The target is a DUF4240 domain-containing protein from Bacteroidota.

Target sequence: MKNIIYKILWSTIEDFVGLWEILWELNSLLPEKSHKENLESVRKILKYFLEQNLVTFYMNKWGNDELEGLSSNEAILFLKDEKYWNAPAINEMCIKIGNTEKGEKFYNEELVSDFI

Starting nanobody, numbered sequentially along the chain: QVQLQESGGGLVQAGGSLRLSCAASGTIDKSKVMGWYRQAPGKEREFVAAINYQGMPLYADSVKGRFTISRDNAKNTVYLQMNSLKPEDTAVYYCAVFTFWGGRIGEVDYWGQGTQVTVSS

The predicted pose of the binder on its target:
């Protein structure tokens, strides 16, 4: 579990990553878990990251470089919306995730392992 | 050890189609993904498509809607159907087994030897 949390946080530091991409990665890593189980796990982890200000969510039109930052409260509501967990088509609205300075510090200092 | 053998490359006119195959020898962990990277002359190797054990695909933006990846777990084989080919798709295509985590080339466990795809105008 904490290795997975650490890998998800790294994905947000390396580059902007879509919600559907994080779910795809977890499904690939844990093929014995159901899609629903993995989705609920990713939702919990990302909710924690948002609450701790480790990541920022952005609204994005797929294929476009413009990113509109969301507040943590807005972002948490989007976690529940089933639409954003599917791969978007070109020009479809999607949610992308980027790091914060605090999130990068947590990763570099391995502080995430202390919570799980 | 896993060995990967690509086939199906060749010369095709723009707008045409090709189907690549990659057969794996040996056992591949279910948590690994199989997929394709490509390298055009003078460029770095780039991600094309991946498919996990469950059969769920992921595509690079440049090929989405034109390429289709599929997998036959019983044969340890992945396929890449390439439609609407463009001269920009000209590259050596490499089969790979990897843990897909951010798309980094350093996470690839095994590479194939590559198969040339050439798309003429």

All structures and binding outcomes here are computed rather than measured.

## Variant 1: positions 33 and 102

Carrying aspartate in place of Val33 and arginine in place of Gly102, the binder is predicted to bind far better than the starting design. Asp33 keeps valine's contact with target Trp24 and adds a hydrogen bond to it. Arg102 forms a salt bridge with target Glu14, replacing glycine's backbone hydrogen bond to Glu25.

The pose also shifts: binder Lys30 reaches target Pro31 and Glu32, and binder Gln54 meets target Asn27, while binder Asn52 leaves target Ser28 and binder Met56 loses its backbone bond to Trp24. Neither change can take the credit alone. Both go forward in the new parent.

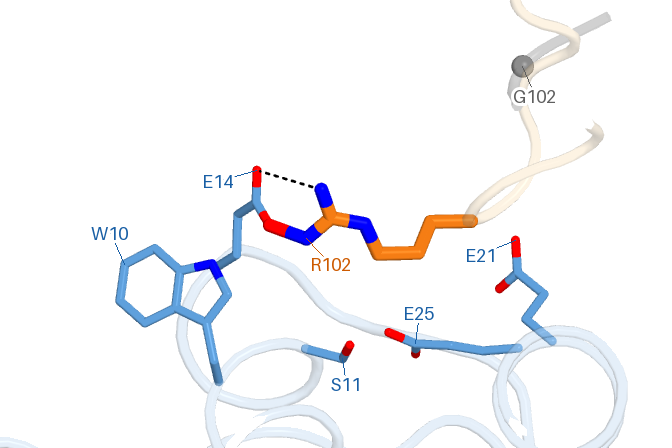
Arginine (orange) in place of Gly102 (gray, from the old binder laid onto the new pose), with target Ser11, Glu14, Glu21 and Glu25 in blue. These views use one predicted model apiece and draw its polar contacts as dashes; the text follows the consensus of the predictions, so the two can differ.

## Variant 2: position 30

With glycine in place of Lys30, the predicted interaction is greatly weakened. The lysine lies against target Pro31 and Glu32 and pairs with the glutamate's charge. Glycine can do neither and may also loosen the loop, which could explain why no reliable pose emerges. The parent stays.

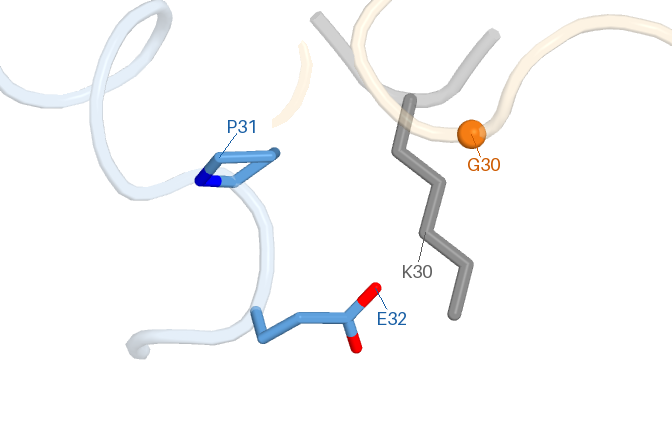
Glycine in place of Lys30, overlaid on the parent's pose beside target Pro31 and Glu32.

## Variant 3: position 58

I'd call proline in place of Leu58 a heavy loser for predicted binding. Leucine rests against target Trp20 and Trp24, and the variant has no convincing placement. Proline probably covers those rings less well and may distort the binder's backbone. Leucine is kept.

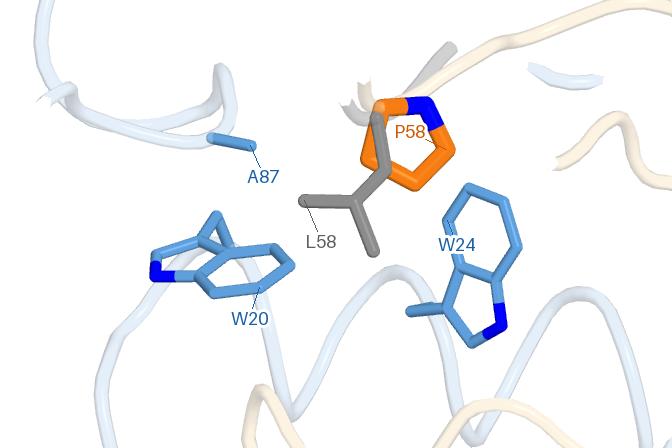
Proline in place of Leu58, with target Trp20, Trp24 and Ala87.

## Variant 4: position 100

Carrying histidine in place of Phe100, the binder is expected to bind far worse than the parent. Phenylalanine contacts target Trp20 and Trp24, whereas histidine holds on to nothing consistently. Binder Gly103 also loses its backbone hydrogen bond to target Glu21, and binder Gln54 its contact with target Ser34. I infer that histidine is too polar for this patch. The parent stands.

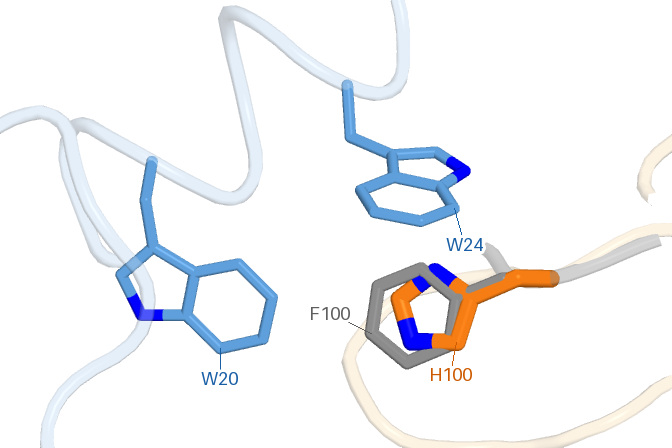
Histidine in place of Phe100, with target Trp20 and Trp24.

## Variant 5: positions 33, 56 and 57

In the variant with glutamate in place of Asp33, lysine in place of Met56 and isoleucine in place of Pro57, the modelled interaction is much weaker. No dependable pose is found, so only the parent's contacts offer clues. Asp33 hydrogen-bonds to target Trp24, Met56 nestles among target Trp20, Leu23, Trp24 and His35, and Pro57 just grazes the surface. A charge in methionine's largely nonpolar site could be costly, as could a longer acid at 33. All three are dropped.

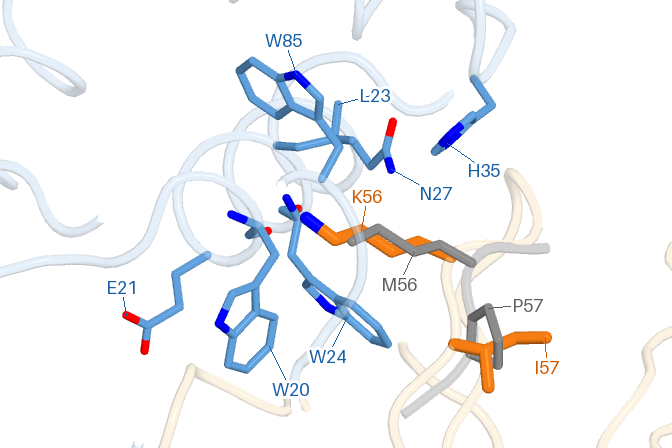
Lysine in place of Met56 and isoleucine in place of Pro57, overlaid on the parent's pose near target Trp20, Leu23, Trp24 and His35.

## Variant 6: positions 30, 58 and 102

I'd call histidine in place of Lys30, tryptophan in place of Leu58 and lysine in place of Arg102 a large predicted loss. The changes touch the salt bridges to target Glu32 and Glu14 and put a bulky ring where leucine meets target Trp20 and Trp24. Without a trustworthy pose, I can't separate weaker charge pairing from crowding. The parent is retained.

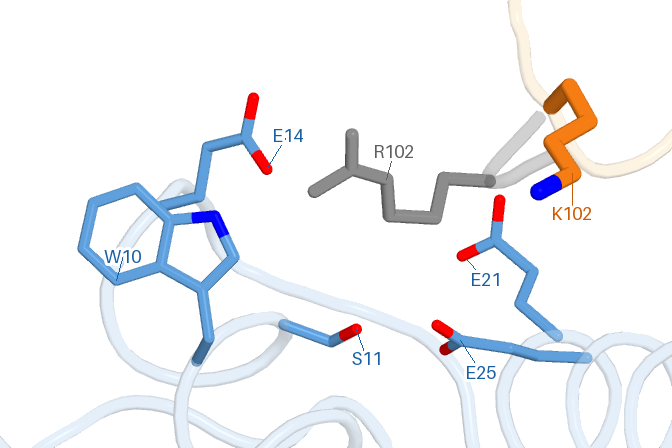
Lysine in place of Arg102, overlaid on the parent's pose near target Ser11, Glu14, Glu21 and Glu25.

## Variant 7: position 50

Carrying phenylalanine in place of Ala50, the binder is predicted to bind far worse. Alanine only brushes target Trp24, but a light contact need not mean spare room. The variant has no well-defined pose, plausibly because the ring crowds that tryptophan or neighbouring binder side chains. Alanine stays.

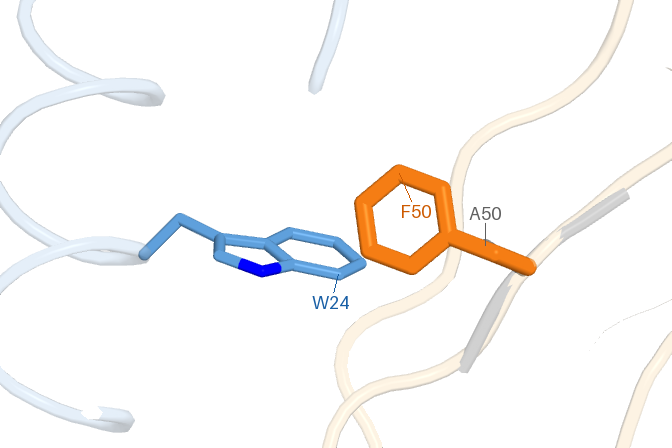
Phenylalanine in place of Ala50, overlaid on the parent's pose beside target Trp24.

## Variant 8: positions 54 and 58

With tyrosine in place of Gln54 and tryptophan in place of Leu58, the computed interaction is sharply weakened. Gln54 hydrogen-bonds to the target backbone at Asn27, Pro31 and Lys33, an arrangement tyrosine is unlikely to reproduce. Tryptophan at 58 may again crowd target Trp20 and Trp24. Either could account for the lack of a settled pose, and neither is kept.

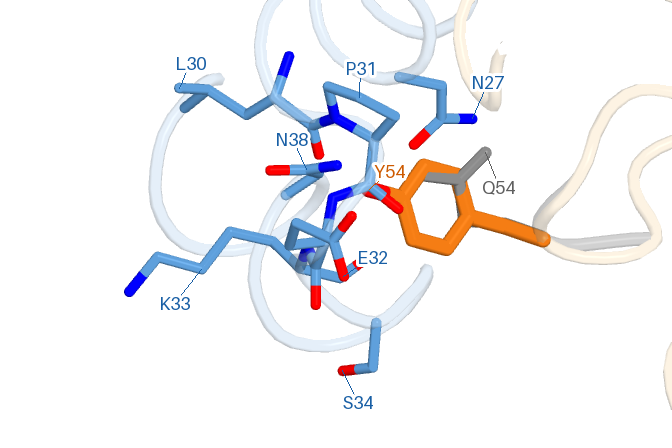
Tyrosine in place of Gln54, overlaid on the parent's pose near target Asn27, Pro31, Lys33 and Ser34.

## Variant 9: position 54

I'd call valine in place of Gln54 a big loser for predicted binding. Valine is shorter and has no amide to offer the target backbone at Asn27, Pro31 and Lys33, and the binder cannot be placed with confidence. This single change shows that glutamine matters, most likely through those hydrogen bonds. It remains in the parent.

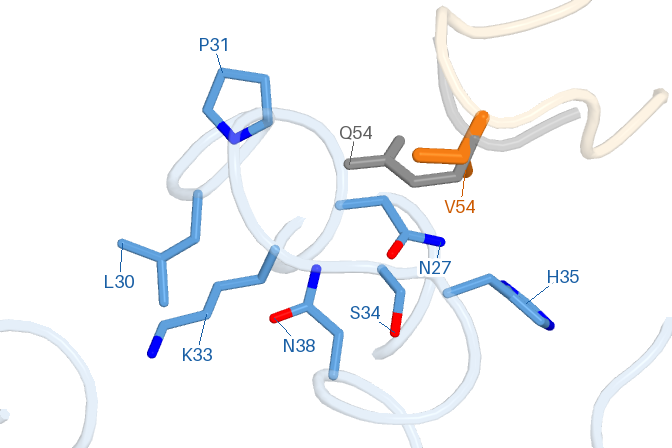
Valine in place of Gln54, with target Asn27, Pro31, Lys33 and His35.

## Variant 10: position 100

Carrying isoleucine in place of Phe100, the binder is predicted to bind better than the parent. Isoleucine keeps the contact with target Trp24 but gives up Trp20. Binder Trp101 now leans on target Glu25, while binder Gln54 lets go of target Ser34. Taken with the histidine result, this suggests that position 100 needs a hydrophobic side chain but no ring, though the contacts don't explain why isoleucine is better. This variant becomes the parent.

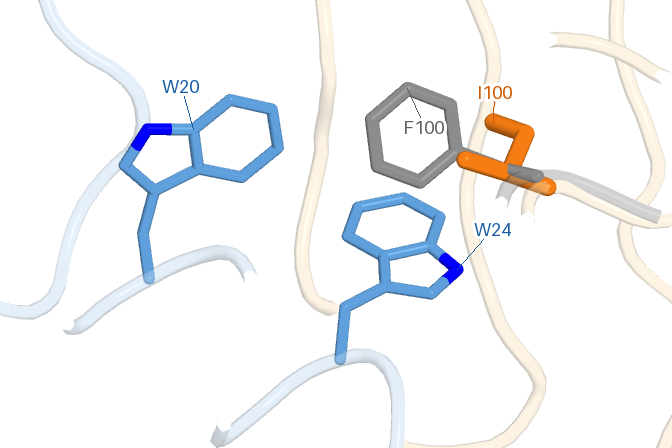
Isoleucine in place of Phe100, with target Trp20 and Trp24.

## Variant 11: positions 31 and 102

In the variant with phenylalanine in place of Ser31 and valine in place of Arg102, the predicted interaction is greatly weakened. In the parent, Ser31 sits against target Pro31, and Arg102 hydrogen-bonds to target Ser11 and forms salt bridges with Glu14 and Glu25. The variant yields no credible pose. Phenylalanine may be too large for its site, or valine too short to make up for arginine's contacts. Both are discarded.

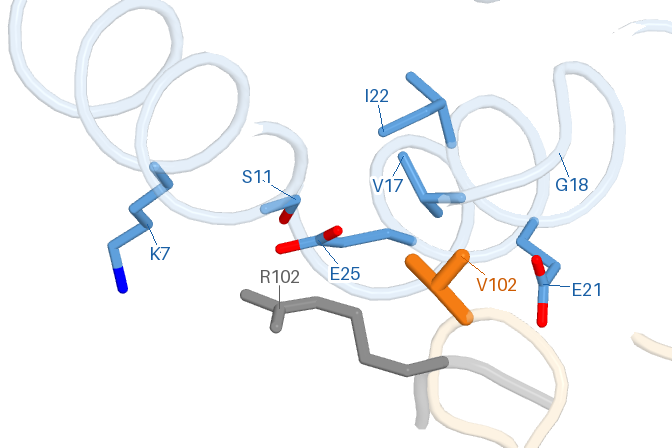
Valine in place of Arg102, overlaid on the parent's pose near target Ser11, Val17, Glu21 and Glu25.

## Variant 12: positions 31, 101 and 102

I'd call alanine in place of Ser31, tyrosine in place of Trp101 and leucine in place of Arg102 a winner for predicted binding. Leu102 gives up arginine's salt bridges and settles against target Ser11, Val17 and Glu21. Target Glu14 still has partners: binder Tyr101 hydrogen-bonds to it, where tryptophan had rested on target Glu25, and binder Arg104 gains a salt bridge to it. Ala31 only skims target Ser28 and Pro31.

The loop seems to gain nonpolar packing while keeping Glu14 satisfied, although no change is tested alone. All three enter the new parent.

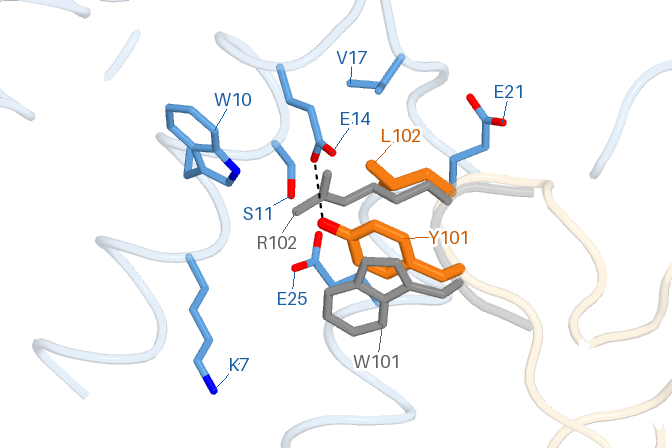
Leucine in place of Arg102 and tyrosine in place of Trp101, with target Ser11, Glu14, Val17, Glu21 and Glu25.

## Variant 13: positions 31 and 57

Carrying serine in place of Ala31 and threonine in place of Pro57, the binder is expected to bind much like the parent. Serine makes fuller contact with target Ser28 and Pro31, and threonine, like proline, hardly reaches target Trp24 and Ala87. Both positions appear to tolerate these modest changes, but with no clear gain the parent stays.

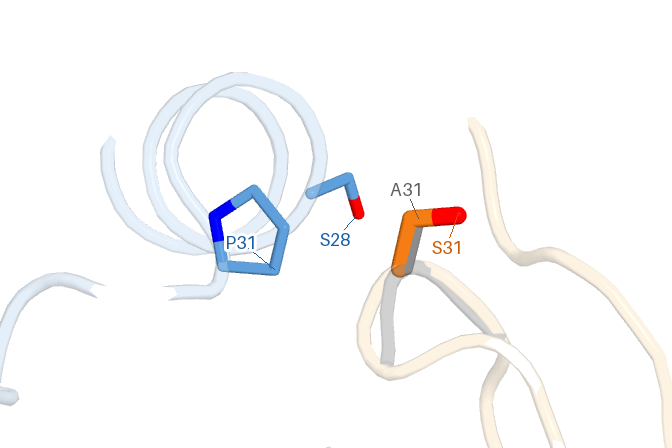
Serine in place of Ala31, with target Ser28 and Pro31.

## Variant 14: positions 58, 100 and 102

With tyrosine in place of Leu58, valine in place of Ile100 and isoleucine in place of Leu102, the modelled interaction is much weaker. The parent's Leu58 and Ile100 both touch target Trp24, and its Leu102 lies on target Ser11, Val17 and Glu21. The replacements are respectively bulkier, shorter and differently branched, so poor shape matching is a reasonable guess, though there is no reliable pose to check it against. None is carried forward.

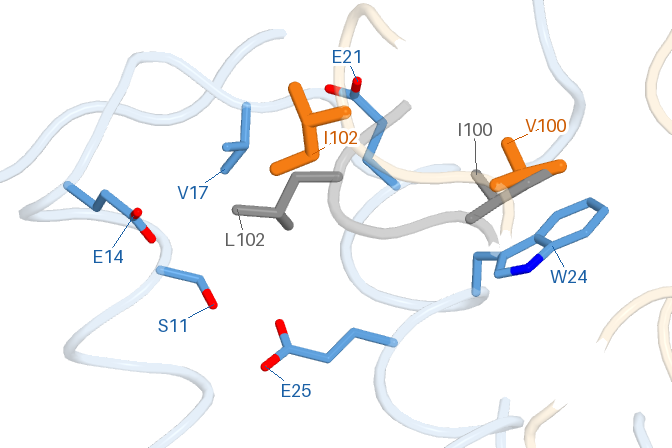
Isoleucine in place of Leu102 and valine in place of Ile100, overlaid on the parent's pose near target Ser11, Val17, Glu21 and Trp24.

## Variant 15: positions 30, 52 and 102

I'd call isoleucine in place of Lys30, alanine in place of Asn52 and arginine in place of Leu102 a heavy loser for computed binding. Isoleucine cannot form lysine's salt bridge with target Glu32, alanine offers target Trp24 less surface than asparagine, and leucine's contact with target Val17 is put at risk. The pose is uncertain. Arginine served at 102 in earlier parents, so I suspect the other changes more, although its loop has since been altered. The parent stands.

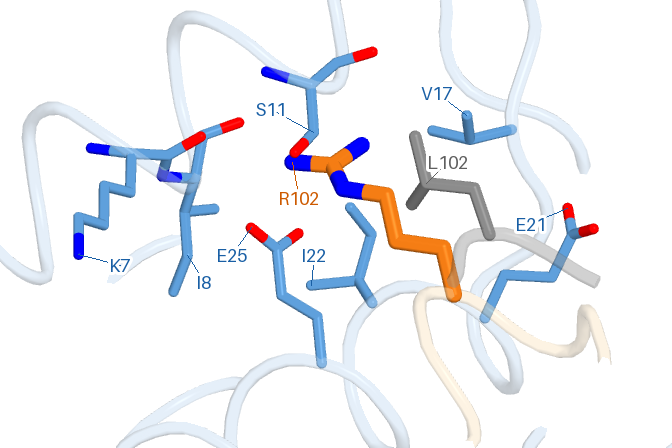
Arginine in place of Leu102, overlaid on the parent's pose near target Ser11, Val17, Glu21 and Glu25.

## Variant 16: positions 53, 58 and 101

Carrying leucine in place of Tyr53, isoleucine in place of Leu58 and phenylalanine in place of Tyr101, the binder is predicted to bind far worse. Phenylalanine lacks the hydroxyl that presumably bonds Tyr101 to target Glu14, and isoleucine reshapes the surface facing target Trp20 and Trp24. Tyr53 makes only glancing contact with target Pro31. No convincing pose helps to divide the blame, and the parent is kept.

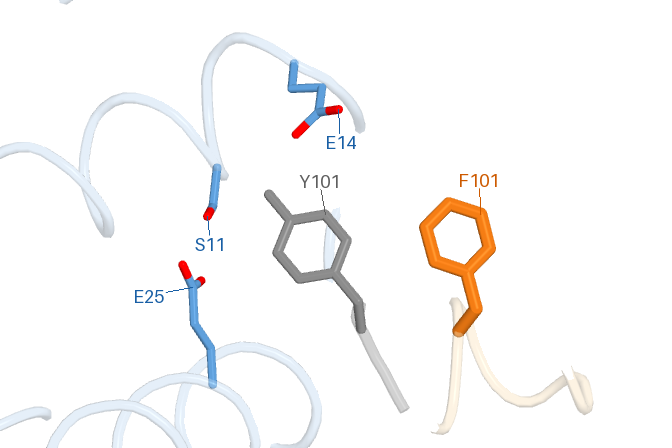
Phenylalanine in place of Tyr101, overlaid on the parent's pose near target Ser11, Glu14 and Glu25.

## Variant 17: positions 56, 102 and 104

In the variant with leucine in place of Met56 and isoleucine in place of both Leu102 and Arg104, the predicted interaction is sharply weakened. Isoleucine at 104 cannot pair with target Glu14. Branched leucine may also fit among target Trp20, Leu23 and Trp24 less easily than flexible methionine, and isoleucine at 102 may sit poorly on target Val17. Lacking a dependable pose, these remain inferences. All three are dropped.

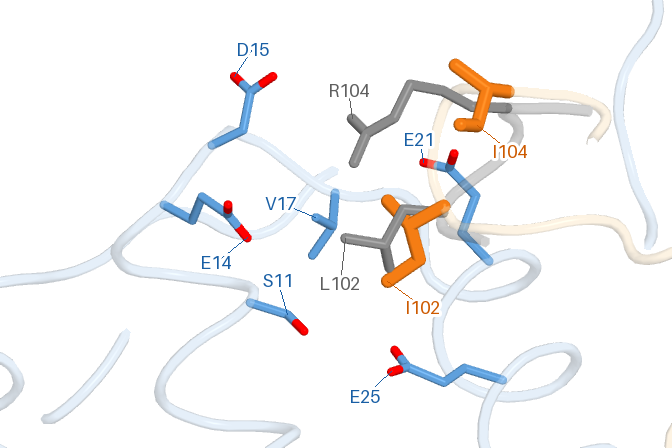
Isoleucine in place of both Leu102 and Arg104, with target Ser11, Glu14, Asp15, Val17 and Glu21.

## Variant 18: positions 50, 53 and 54

I'd call serine in place of Ala50, aspartate in place of Tyr53 and tryptophan in place of Gln54 a large predicted loss. The binder finds no settled position. In the parent, Ala50 and Tyr53 only graze the target, whereas Gln54 bonds to its backbone. Losing glutamine is the likeliest cause, given the valine result, but the other changes may contribute. The parent stays.

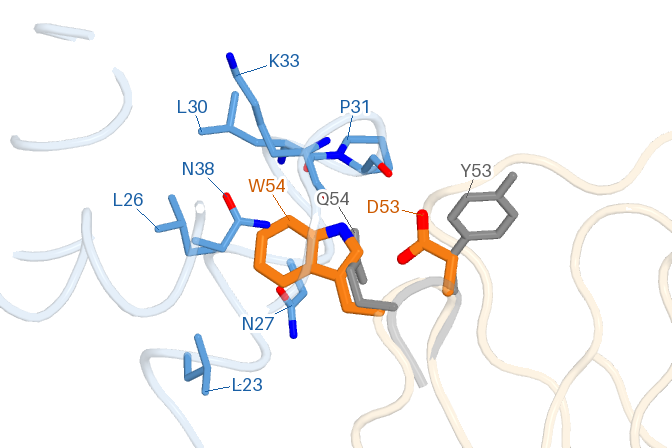
Tryptophan in place of Gln54 and aspartate in place of Tyr53, overlaid on the parent's pose near target Asn27, Leu30, Pro31 and Lys33.

## The resulting design

The best design is variant 12, which has a confidently modelled interface and is predicted to bind far better than the start. It differs from the starting nanobody by Ala31, Asp33, Ile100, Tyr101 and Leu102.

Final sequence: QVQLQESGGGLVQAGGSLRLSCAASGTIDKAKDMGWYRQAPGKEREFVAAINYQGMPLYADSVKGRFTISRDNAKNTVYLQMNSLKPEDTAVYYCAVFTIYLGRIGEVDYWGQGTQVTVSS

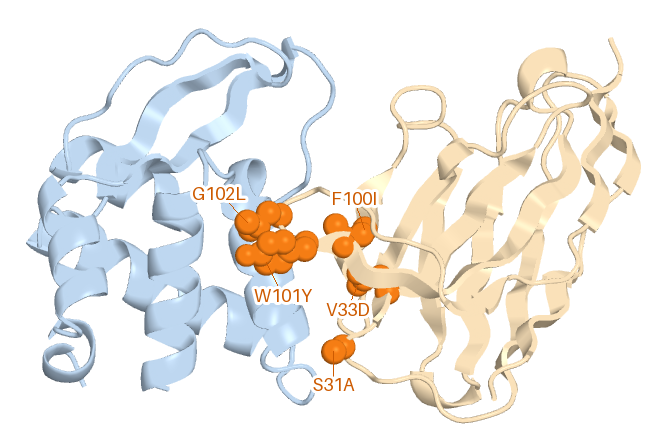
The whole final complex, with the target pale blue, the binder pale orange and the side chains that differ from the start as orange spheres.

The predictions favor a binder that surrounds target Trp24 with well-fitted hydrophobic side chains: methionine at 56 and leucine at 58, which also cover target Trp20, and isoleucine at 100. Binder Asp33 adds a hydrogen bond to Trp24, and binder Asn52 lies against it.

Around this centre they favor specific polar partners. On one side, glutamine at 54 bonds to the target backbone and lysine at 30 pairs with target Glu32. On the other, tyrosine at 101 and arginine at 104 engage target Glu14, leucine at 102 covers target Val17, and the backbone of binder Gly103 bonds to target Glu21. The binder's framework residues Asp61 and Lys64 contact the target loop from Ala87 to Ile90, but their importance is untested.

Binder positions 31 and 57 seem to allow modest changes. The clearest things to avoid, each predicted to be very costly alone, are glycine at 30, phenylalanine at 50, valine at 54, proline at 58 and histidine at 100. Large aromatics at 31, 54 or 58 and β-branched residues at 102 also look unfavorable, though they appear only alongside other changes.